Interviewer: A histidine, the only aromatic residue at this site, sits on a strand just past a helix and a short loop. It belongs to a thiamine-binding protein domain-containing protein from Methanomassiliicoccales, and the binder is an antibody Fv, numbered sequentially along each chain.

Target: MNVIAEFTIIPVGVGESISPYVAECLKIVRTSGLRHELTATCTIVEGELDEVMRTILECHRKVRSMSPRVVTSIRIDDREGESDAIERKVSSVEEKAR

Starting antibody: VH: EVQLQESGPGLVKPSETLSLTCTVSGDFKSQSFRNWIRQPPGRALEWMGYINYNGETEYSLSLRSRITISRDTSKNQYSLRLSSVTAADTAMYYCALMQSRRTPKEYWGQGTTVTVSS VL: DIVLTQSPSSLSASVGDRVTITCRASESLTSDFYNYLHWFQQKPGKAPKLLIYLADKLHSGVPSRFSGSGSGTDFTLTISSLQPEDFATYYCQQTYDPPFTFGQGTKLEIK

In silico complex, binder last:
Amino acid sequence: MNVIAEFTIIPVGVGESISPYVAECLKIVRTSGLRHELTATCTIVEGELDEVMRTILECHRKVRSMSPRVVTSIRIDDREGESDAIERKVSSVEEKAR
Amino acid sequence: EVQLQESGPGLVKPSETLSLTCTVSGDFKSQSFRNWIRQPPGRALEWMGYINYNGETEYSLSLRSRITISRDTSKNQYSLRLSSVTAADTAMYYCALMQSRRTPKEYWGQGTTVTVSS
Amino acid sequence: DIVLTQSPSSLSASVGDRVTITCRASESLTSDFYNYLHWFQQKPGKAPKLLIYLADKLHSGVPSRFSGSGSGTDFTLTISSLQPEDFATYYCQQTYDPPFTFGQGTKLEIK
Repeated sequence: MNVIAEFTIIPVGVGESISPYVAECLKIVRTSGLRHELTATCTIVEGELDEVMRTILECHRKVRSMSPRVVTSIRIDDREGESDAIERKVSSVEEKAR
Repeated sequence: EVQLQESGPGLVKPSETLSLTCTVSGDFKSQSFRNWIRQPPGRALEWMGYINYNGETEYSLSLRSRITISRDTSKNQYSLRLSSVTAADTAMYYCALMQSRRTPKEYWGQGTTVTVSS
Repeated sequence: DIVLTQSPSSLSASVGDRVTITCRASESLTSDFYNYLHWFQQKPGKAPKLLIYLADKLHSGVPSRFSGSGSGTDFTLTISSLQPEDFATYYCQQTYDPPFTFGQGTKLEIK
């Protein structure tokens, strides 16, 4: 089952900089093997549902080990028969925009 | 069932570039790390590098200055180039697929021997 | 690079013996309750076959006489009752952090 997920992981009670927490999550995402994209507002991952969720949970647990409170938001887009959806969505927009 | 097949020249002259292609067939969804591993005759396995689904690469330190791994997603292929080869690069070369770092390489090609000799 | 050192480099054993092979990592392979250490079997002229993943999980189709244990930096592969088909070379590999290095191998020979 192939999905696209958007997620954010926000440490609470850690002061002004969240960059160390973002860096740890990027290490996890990069070594997950999942197709991914970091945007200004979230991290996007694509892959098998169970592996996507394990990766997000690994990120969540890592940040929680570094801060007293974490708020994690997840949005899953799960469509029958969909694969390589991140690449297809980007290619479709580029074709229409010319 | 997923199948991998290595292809390329079996003989390469010293100082030239070794070039191999791995063709992947079958249903290999969630195979995110496309690896190259080599094994010199009678020696240990050596992980060379990978290209992931995102097109990002990682290489072993010893090979980093000479290695390139690339992919052709339209043909379900990925490739290895190793420049400036010497006799020390004579080995069996394997391609292998890995779903994630939690599910290691369960799909391997049969391997192809590359001999570096004048 | 994470260095994996296997011990012994080779050993001889008889059918029915209990065999233990170790793999030691230059740094911890444990994160989030997973041990990113795997064991492969390789017979001459053949590609390696996965035996054990995540230190102690038996890969599908692998006989139950194979088992793995360990955490952190120290890992063990055990064959509880050696069979004729188990004479091979065994490798550990880590997938904790790239480069995904292999150990130097352990050759298991018939006595």

What kind of evidence do we have?

Designer: Every structure and outcome is computed, with nothing measured in an assay.

Interviewer: The first round pairs heavy-chain F33N with E56R. What happens?

Designer: The pair underperforms the starting design in silico and is dropped. Neither antibody has a reliable placement on the target, so contacts cannot explain the difference.

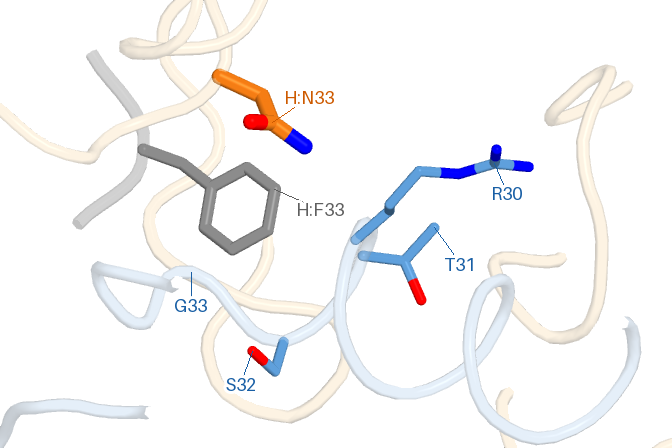
Heavy-chain F33N near target R30, T31, S32 and G33, with the old side chain gray, the new one orange and target residues blue. In every panel, a dashed line is a polar contact in that particular model; the description keeps to bonds found in a majority of the models.

Interviewer: What about heavy-chain S30Y and R102F?

Designer: They outperform the start in silico, giving the best design so far. A credible pose appears, with heavy-chain Y30 against target N2 and F102, in CDR-H3, against target R54. A phenyl ring plausibly suits that arginine better than another positive charge, though either swap could be responsible.

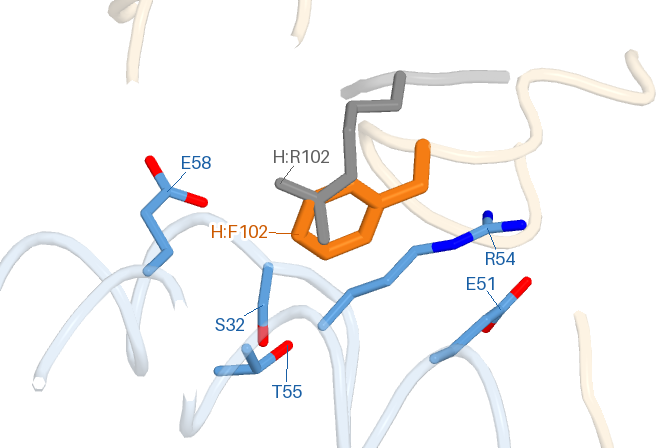
Heavy-chain R102F with target S32, E51, R54, T55 and E58.

Interviewer: And heavy-chain N54Q with light-chain P98V?

Designer: That version underperforms in silico, so neither stays. Heavy-chain N54 had touched the histidine, target H36, and hydrogen-bonded to its backbone, while light-chain P98 rested on target T31. The pose becomes uncertain, and we cannot tell which swap unsettles it.

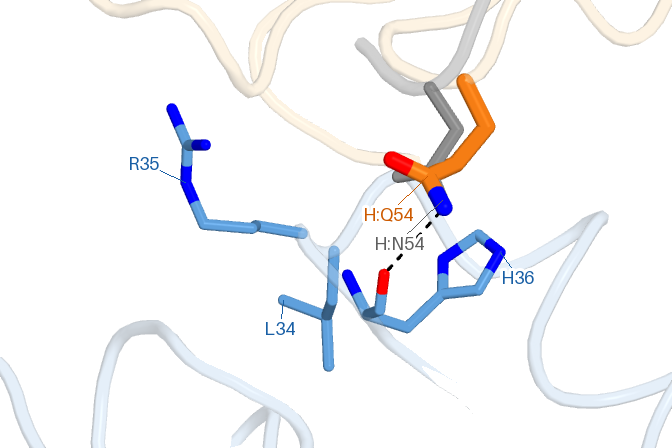
Heavy-chain N54Q beside target L34, R35 and H36.

Interviewer: Suppose heavy-chain N54Q comes with Y53F and S100P.

Designer: This trio outperforms the best design so far in silico and replaces it. In a shifted pose, heavy-chain F53 gives up tyrosine's hydrogen bond to target R35 but lies along target G33, L34 and R35. Heavy-chain Q54 keeps the backbone bond to target H36, and P100 trades serine's bond to target E51 for contact with target T31. Broader packing may repay the lost bonds.

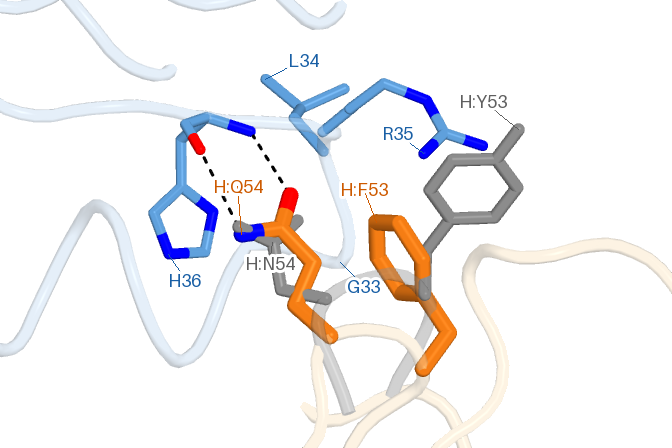
Heavy-chain Y53F and N54Q along target G33, L34, R35 and H36.

Interviewer: Next come heavy-chain Q31R and F53H, plus light-chain T95G and F100W.

Designer: They underperform badly in silico and are discarded. No dependable pose remains. A more polar histidine may replace heavy-chain F53 poorly along the target loop, but the other swaps cloud that reading.

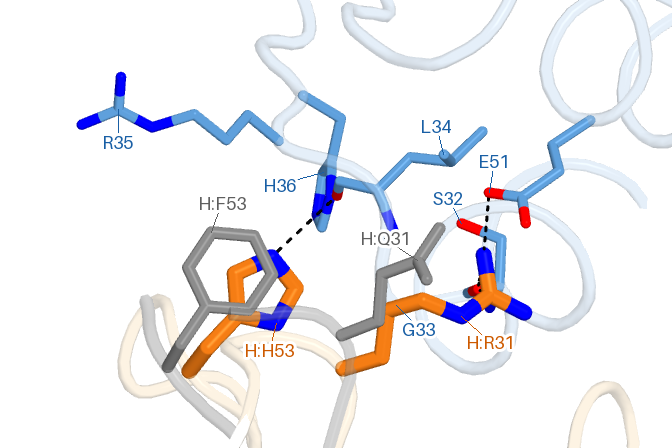
Heavy-chain F53H and Q31R near target S32 to H36 and E51.

Interviewer: How does heavy-chain Q31R do alongside T103H and light-chain D32I?

Designer: In silico this set outperforms, and all three carry forward. Heavy-chain R31, in CDR-H1, turns glutamine's hydrogen bond with target E51 into a salt bridge. Light-chain I32 gives up aspartate's salt bridge to target R61 but packs against both L57 and R61 on that helix, suggesting room for a nonpolar group. Heavy-chain H103 makes no lasting contact here. The credit can't be divided.

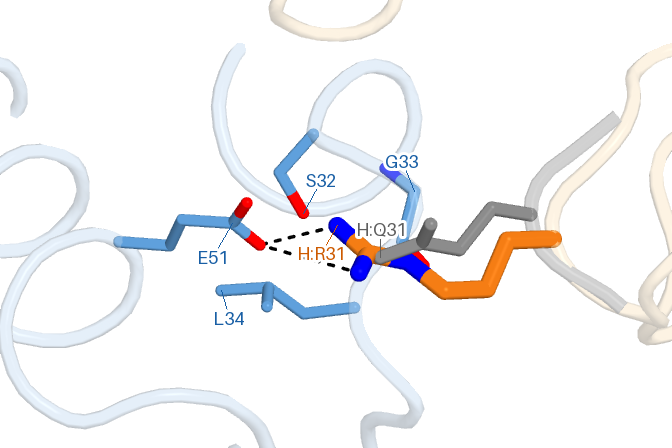
Heavy-chain Q31R with target S32, G33, L34 and E51, the old binder overlaid on the new pose.

Interviewer: What does light-chain F100W do alone?

Designer: It roughly ties in silico, so phenylalanine stays. Either ring rests on target T31, and the extra bulk seems tolerated without benefit. That makes it a less likely culprit in its earlier combination.

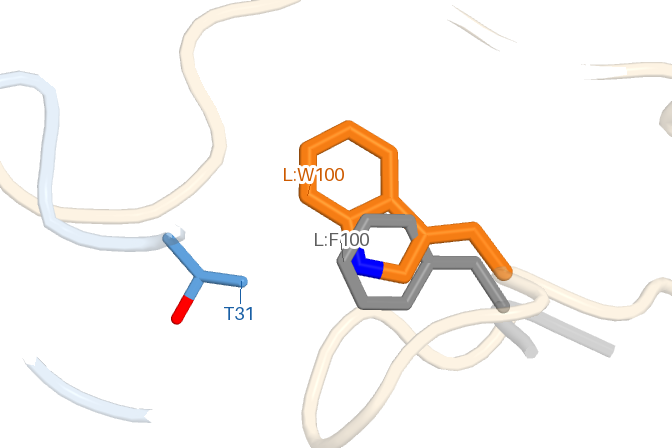
Light-chain F100W beside target T31.

Interviewer: And light-chain F33H by itself?

Designer: Histidine underperforms in silico and is set aside. The phenylalanine, in CDR-L1, covers target R54, L57 and E58, while histidine holds no consistent contact. That helix face probably prefers a hydrophobic ring, since even its charged residues offer carbon stems to lie against.

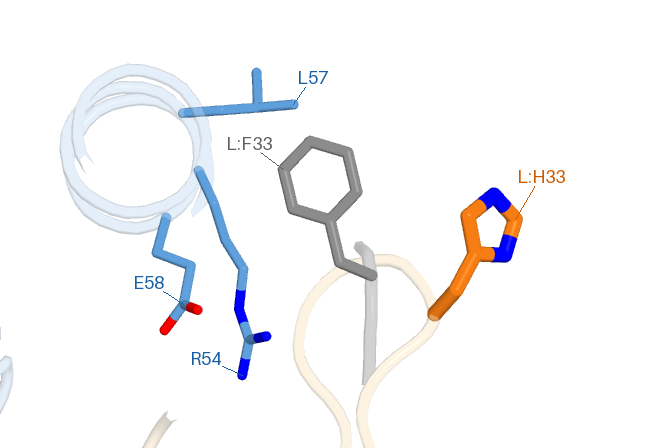
Light-chain F33H facing target R54, L57 and E58.

Interviewer: Now heavy-chain R31L and F102M, with light-chain F100V?

Designer: These underperform by a wide margin in silico, and none is kept. The placement becomes unreliable. Leucine cannot make heavy-chain R31's salt bridge to target E51, and the rings that touched target S32, E51 and T31 are gone. Any of these losses might matter.

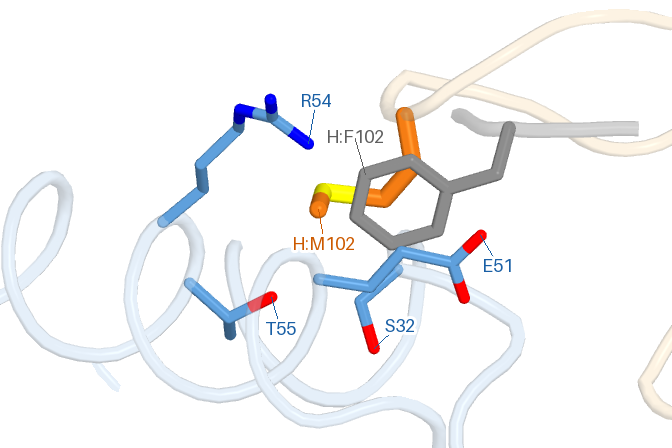
Heavy-chain F102M near target S32, E51, R54 and T55.

Interviewer: What follows from heavy-chain F53K and R101S with light-chain D97W?

Designer: The variant heavily underperforms in silico and is dropped, with no trustworthy pose. It removes the ring along the target loop, heavy-chain R101's salt bridge to target E58 and light-chain D97's bridge to target K27. Lysine beside target R35 could also add repulsion.

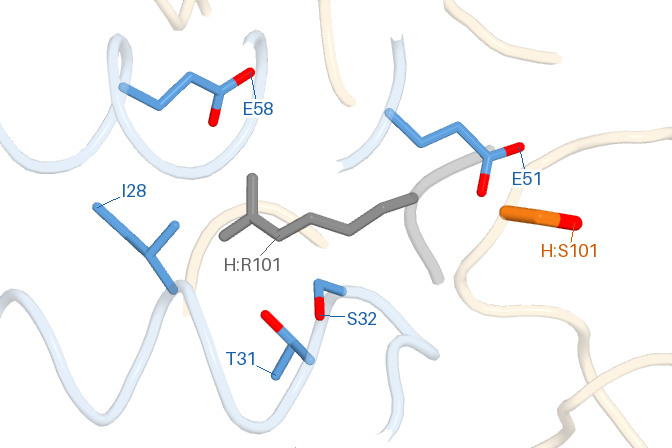
Heavy-chain R101S with target I28, T31, S32, E51 and E58, the variant overlaid on the earlier pose.

Interviewer: Take heavy-chain K29R, R31Y and F33N, plus light-chain D97P.

Designer: Together they underperform sharply in silico, leaving the best design so far unchanged. The pose moves. Heavy-chain Y31 hydrogen-bonds to target E87, and N33 replaces ring packing with a bond to target T31's backbone, while R29 stays off the target. These bonds apparently fail to offset the lost salt bridges to target E51 and K27.

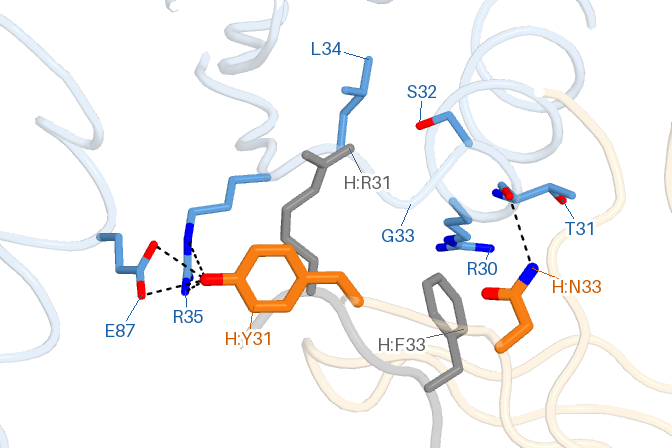
Heavy-chain R31Y and F33N near target R30 to R35 and E87.

Interviewer: What if the only swap is heavy-chain F33L?

Designer: Leucine outperforms in silico and is adopted. Phenylalanine touched target R30, T31 and G33, whereas leucine touches just T31. However, heavy-chain Y50 now reaches target T31, R101 reaches target I28, and F102 regains target R54. A smaller nonpolar side chain may let its neighbours settle closer.

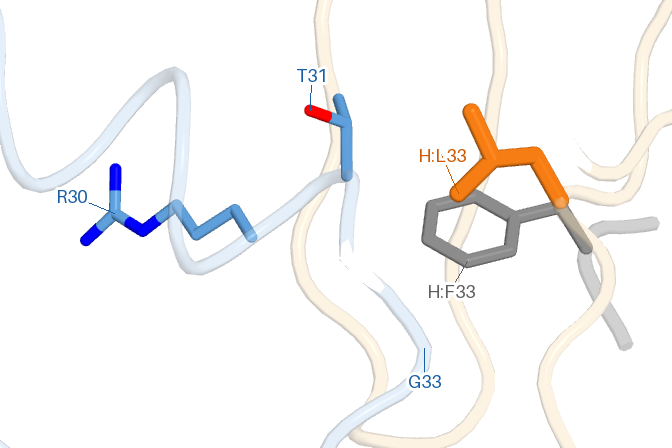
Heavy-chain F33L with target R30, T31 and G33.

Interviewer: How about heavy-chain G55D, E58D and Q99G with light-chain K57N?

Designer: The result outperforms in silico and becomes the best design so far. None of the new residues steadily touches the target, so direct contacts don't explain it. Heavy-chain Q99 had only grazed the target, and glycine may let CDR-H3 reseat: P100 moves onto target S32 and G33, and R101 bonds backbone to backbone with target T31.

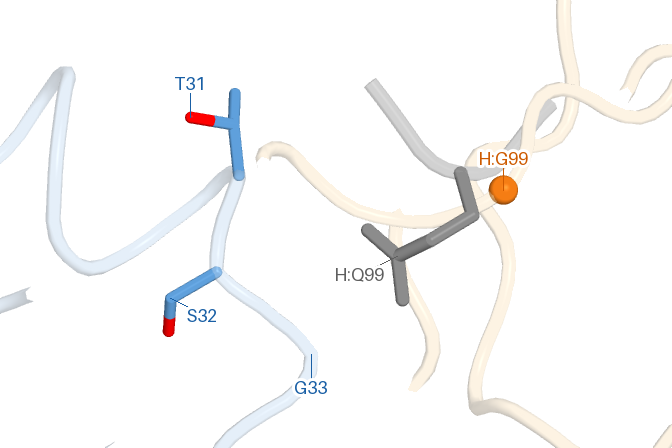
Heavy-chain Q99G near target T31, S32 and G33.

Interviewer: Then heavy-chain R31E, with light-chain Y34D, Y36L and Y96V?

Designer: This group underperforms in silico and isn't retained. By now heavy-chain R31 bonds to target G33's backbone and pairs with target D84, despite lying near target R35. Glutamate keeps only the packing on target G33. Light-chain L36 loses tyrosine's hydrogen bond to target E58, while the other two tyrosines had only brushed the target. The lost polar links are plausible causes.

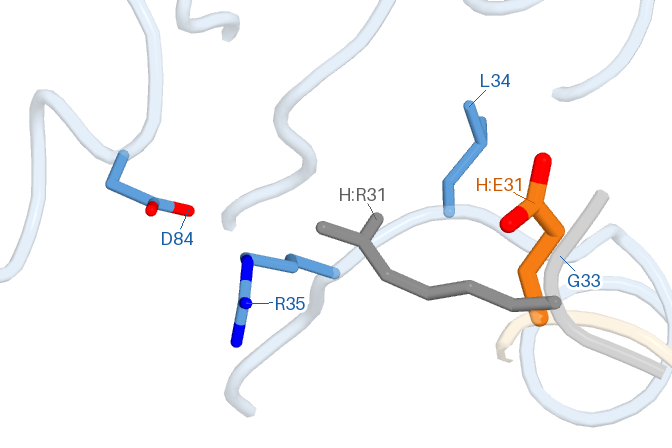
Heavy-chain R31E with target G33, L34, R35 and D84.

Interviewer: What do heavy-chain N52Y, F53Y and E56Q do to CDR-H2?

Designer: In silico they underperform severely, so the loop stays as it was. Heavy-chain Y52 bonds to the backbone of target G33 instead of R30, Y53 keeps only target R35, and Q56 loses glutamate's salt bridge to target R30. Heavy-chain Q54 also loses its bond to target H36's backbone. The added bulk and missing charge may disrupt the loop's fit.

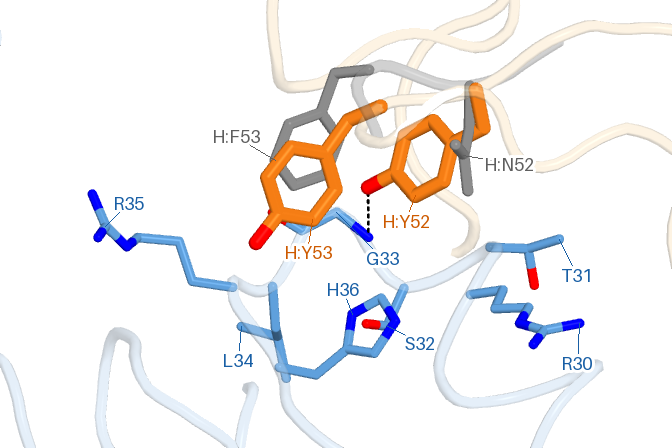
Heavy-chain F53Y and N52Y along target R30 to H36, the old binder overlaid on the new pose.

Interviewer: Consider heavy-chain L33M and N52S with light-chain Y36H and Y96F.

Designer: They greatly underperform in silico and are rejected. Heavy-chain M33 still meets target T31, and light-chain F96 skims target K62 as tyrosine did. But heavy-chain S52 loses the bond to target R30's backbone, and light-chain H36 loses the one to target E58. Both may be too short to reach.

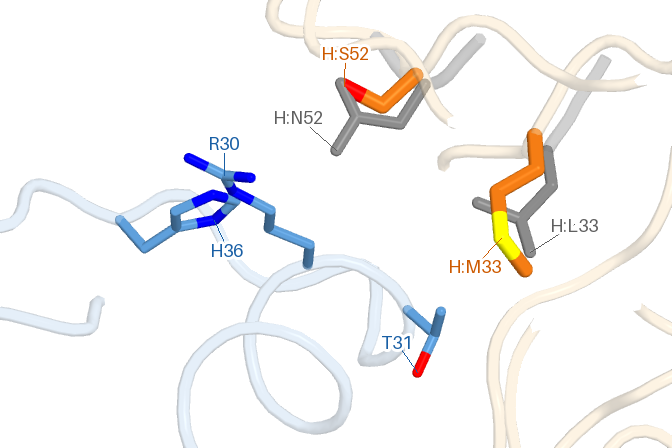
Heavy-chain L33M and N52S near target R30, T31 and H36.

Interviewer: And heavy-chain R31Q, Q54R and F102L with light-chain P98V?

Designer: That design underperforms markedly in silico and goes no further. Its pose is uncertain. The replaced residues had held target D84, H36, the helix around R54, and K27, respectively, so the cause can't be isolated.

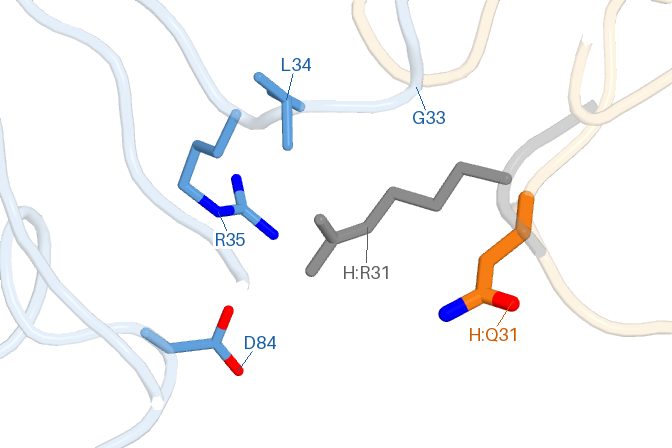
Heavy-chain R31Q with target G33, L34, R35 and D84, the variant overlaid on the earlier pose.

Interviewer: What happens with heavy-chain R31Y and P100H?

Designer: The pair underperforms in silico and is left out. Heavy-chain H100 packs on target S32 and G33 as proline did, but Y31 drops arginine's links to target G33 and D84. Heavy-chain H103, which had come to hydrogen-bond with target E51, lets go too. Those losses probably count against it.

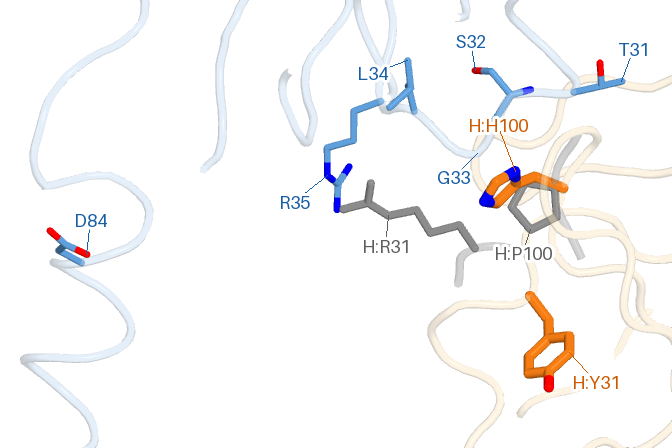
Heavy-chain P100H and R31Y near target T31 to R35 and D84.

Interviewer: Which design comes out best overall?

Designer: The one from the round with heavy-chain G55D, E58D, Q99G and light-chain K57N. It also carries heavy-chain S30Y, Q31R, F33L, Y53F, N54Q, S100P, R102F and T103H, and light-chain D32I. It far outperforms the start in silico, with a confidently predicted interface.

Final antibody: VH: EVQLQESGPGLVKPSETLSLTCTVSGDFKYRSLRNWIRQPPGRALEWMGYINFQDETDYSLSLRSRITISRDTSKNQYSLRLSSVTAADTAMYYCALMGPRFHPKEYWGQGTTVTVSS VL: DIVLTQSPSSLSASVGDRVTITCRASESLTSIFYNYLHWFQQKPGKAPKLLIYLADNLHSGVPSRFSGSGSGTDFTLTISSLQPEDFATYYCQQTYDPPFTFGQGTKLEIK

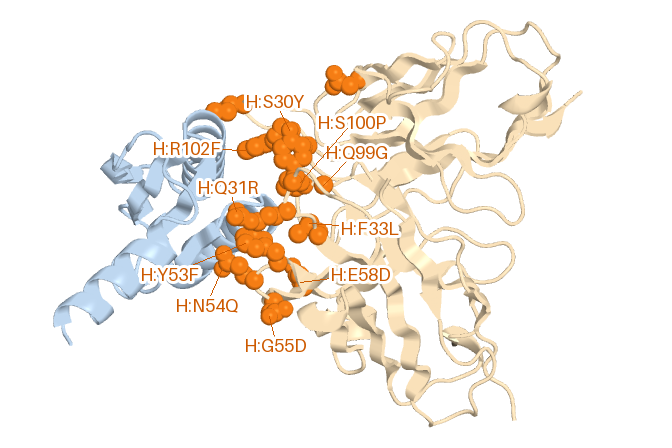
The final complex, with the target pale blue, the binder pale orange and side chains that differ from the start as orange spheres.

Interviewer: So what does this target want from a binder?

Designer: The predictions favor nonpolar cover on two patches. Around target T31 through R35, that means heavy-chain L33, F53 and P100, with light-chain F100 or a tryptophan there. Along the target helix from R54 to R61, it means heavy-chain F102 and light-chain I32 and F33.

They also favor matched charges: heavy-chain R31 to target D84, R101 to target E58, E56 to target R30, and light-chain D97 to target K27. Hydrogen bonds complete the modelled fit, from heavy-chain N52 and Q54 to the backbone at target R30 and H36, and from light-chain Y36 to target E58.

They disfavor histidine at light-chain position 33 and, at heavy-chain position 33, phenylalanine compared with leucine. Removing those charges or shortening the hydrogen-bonding side chains also looks unwise, though that evidence comes only from combined swaps.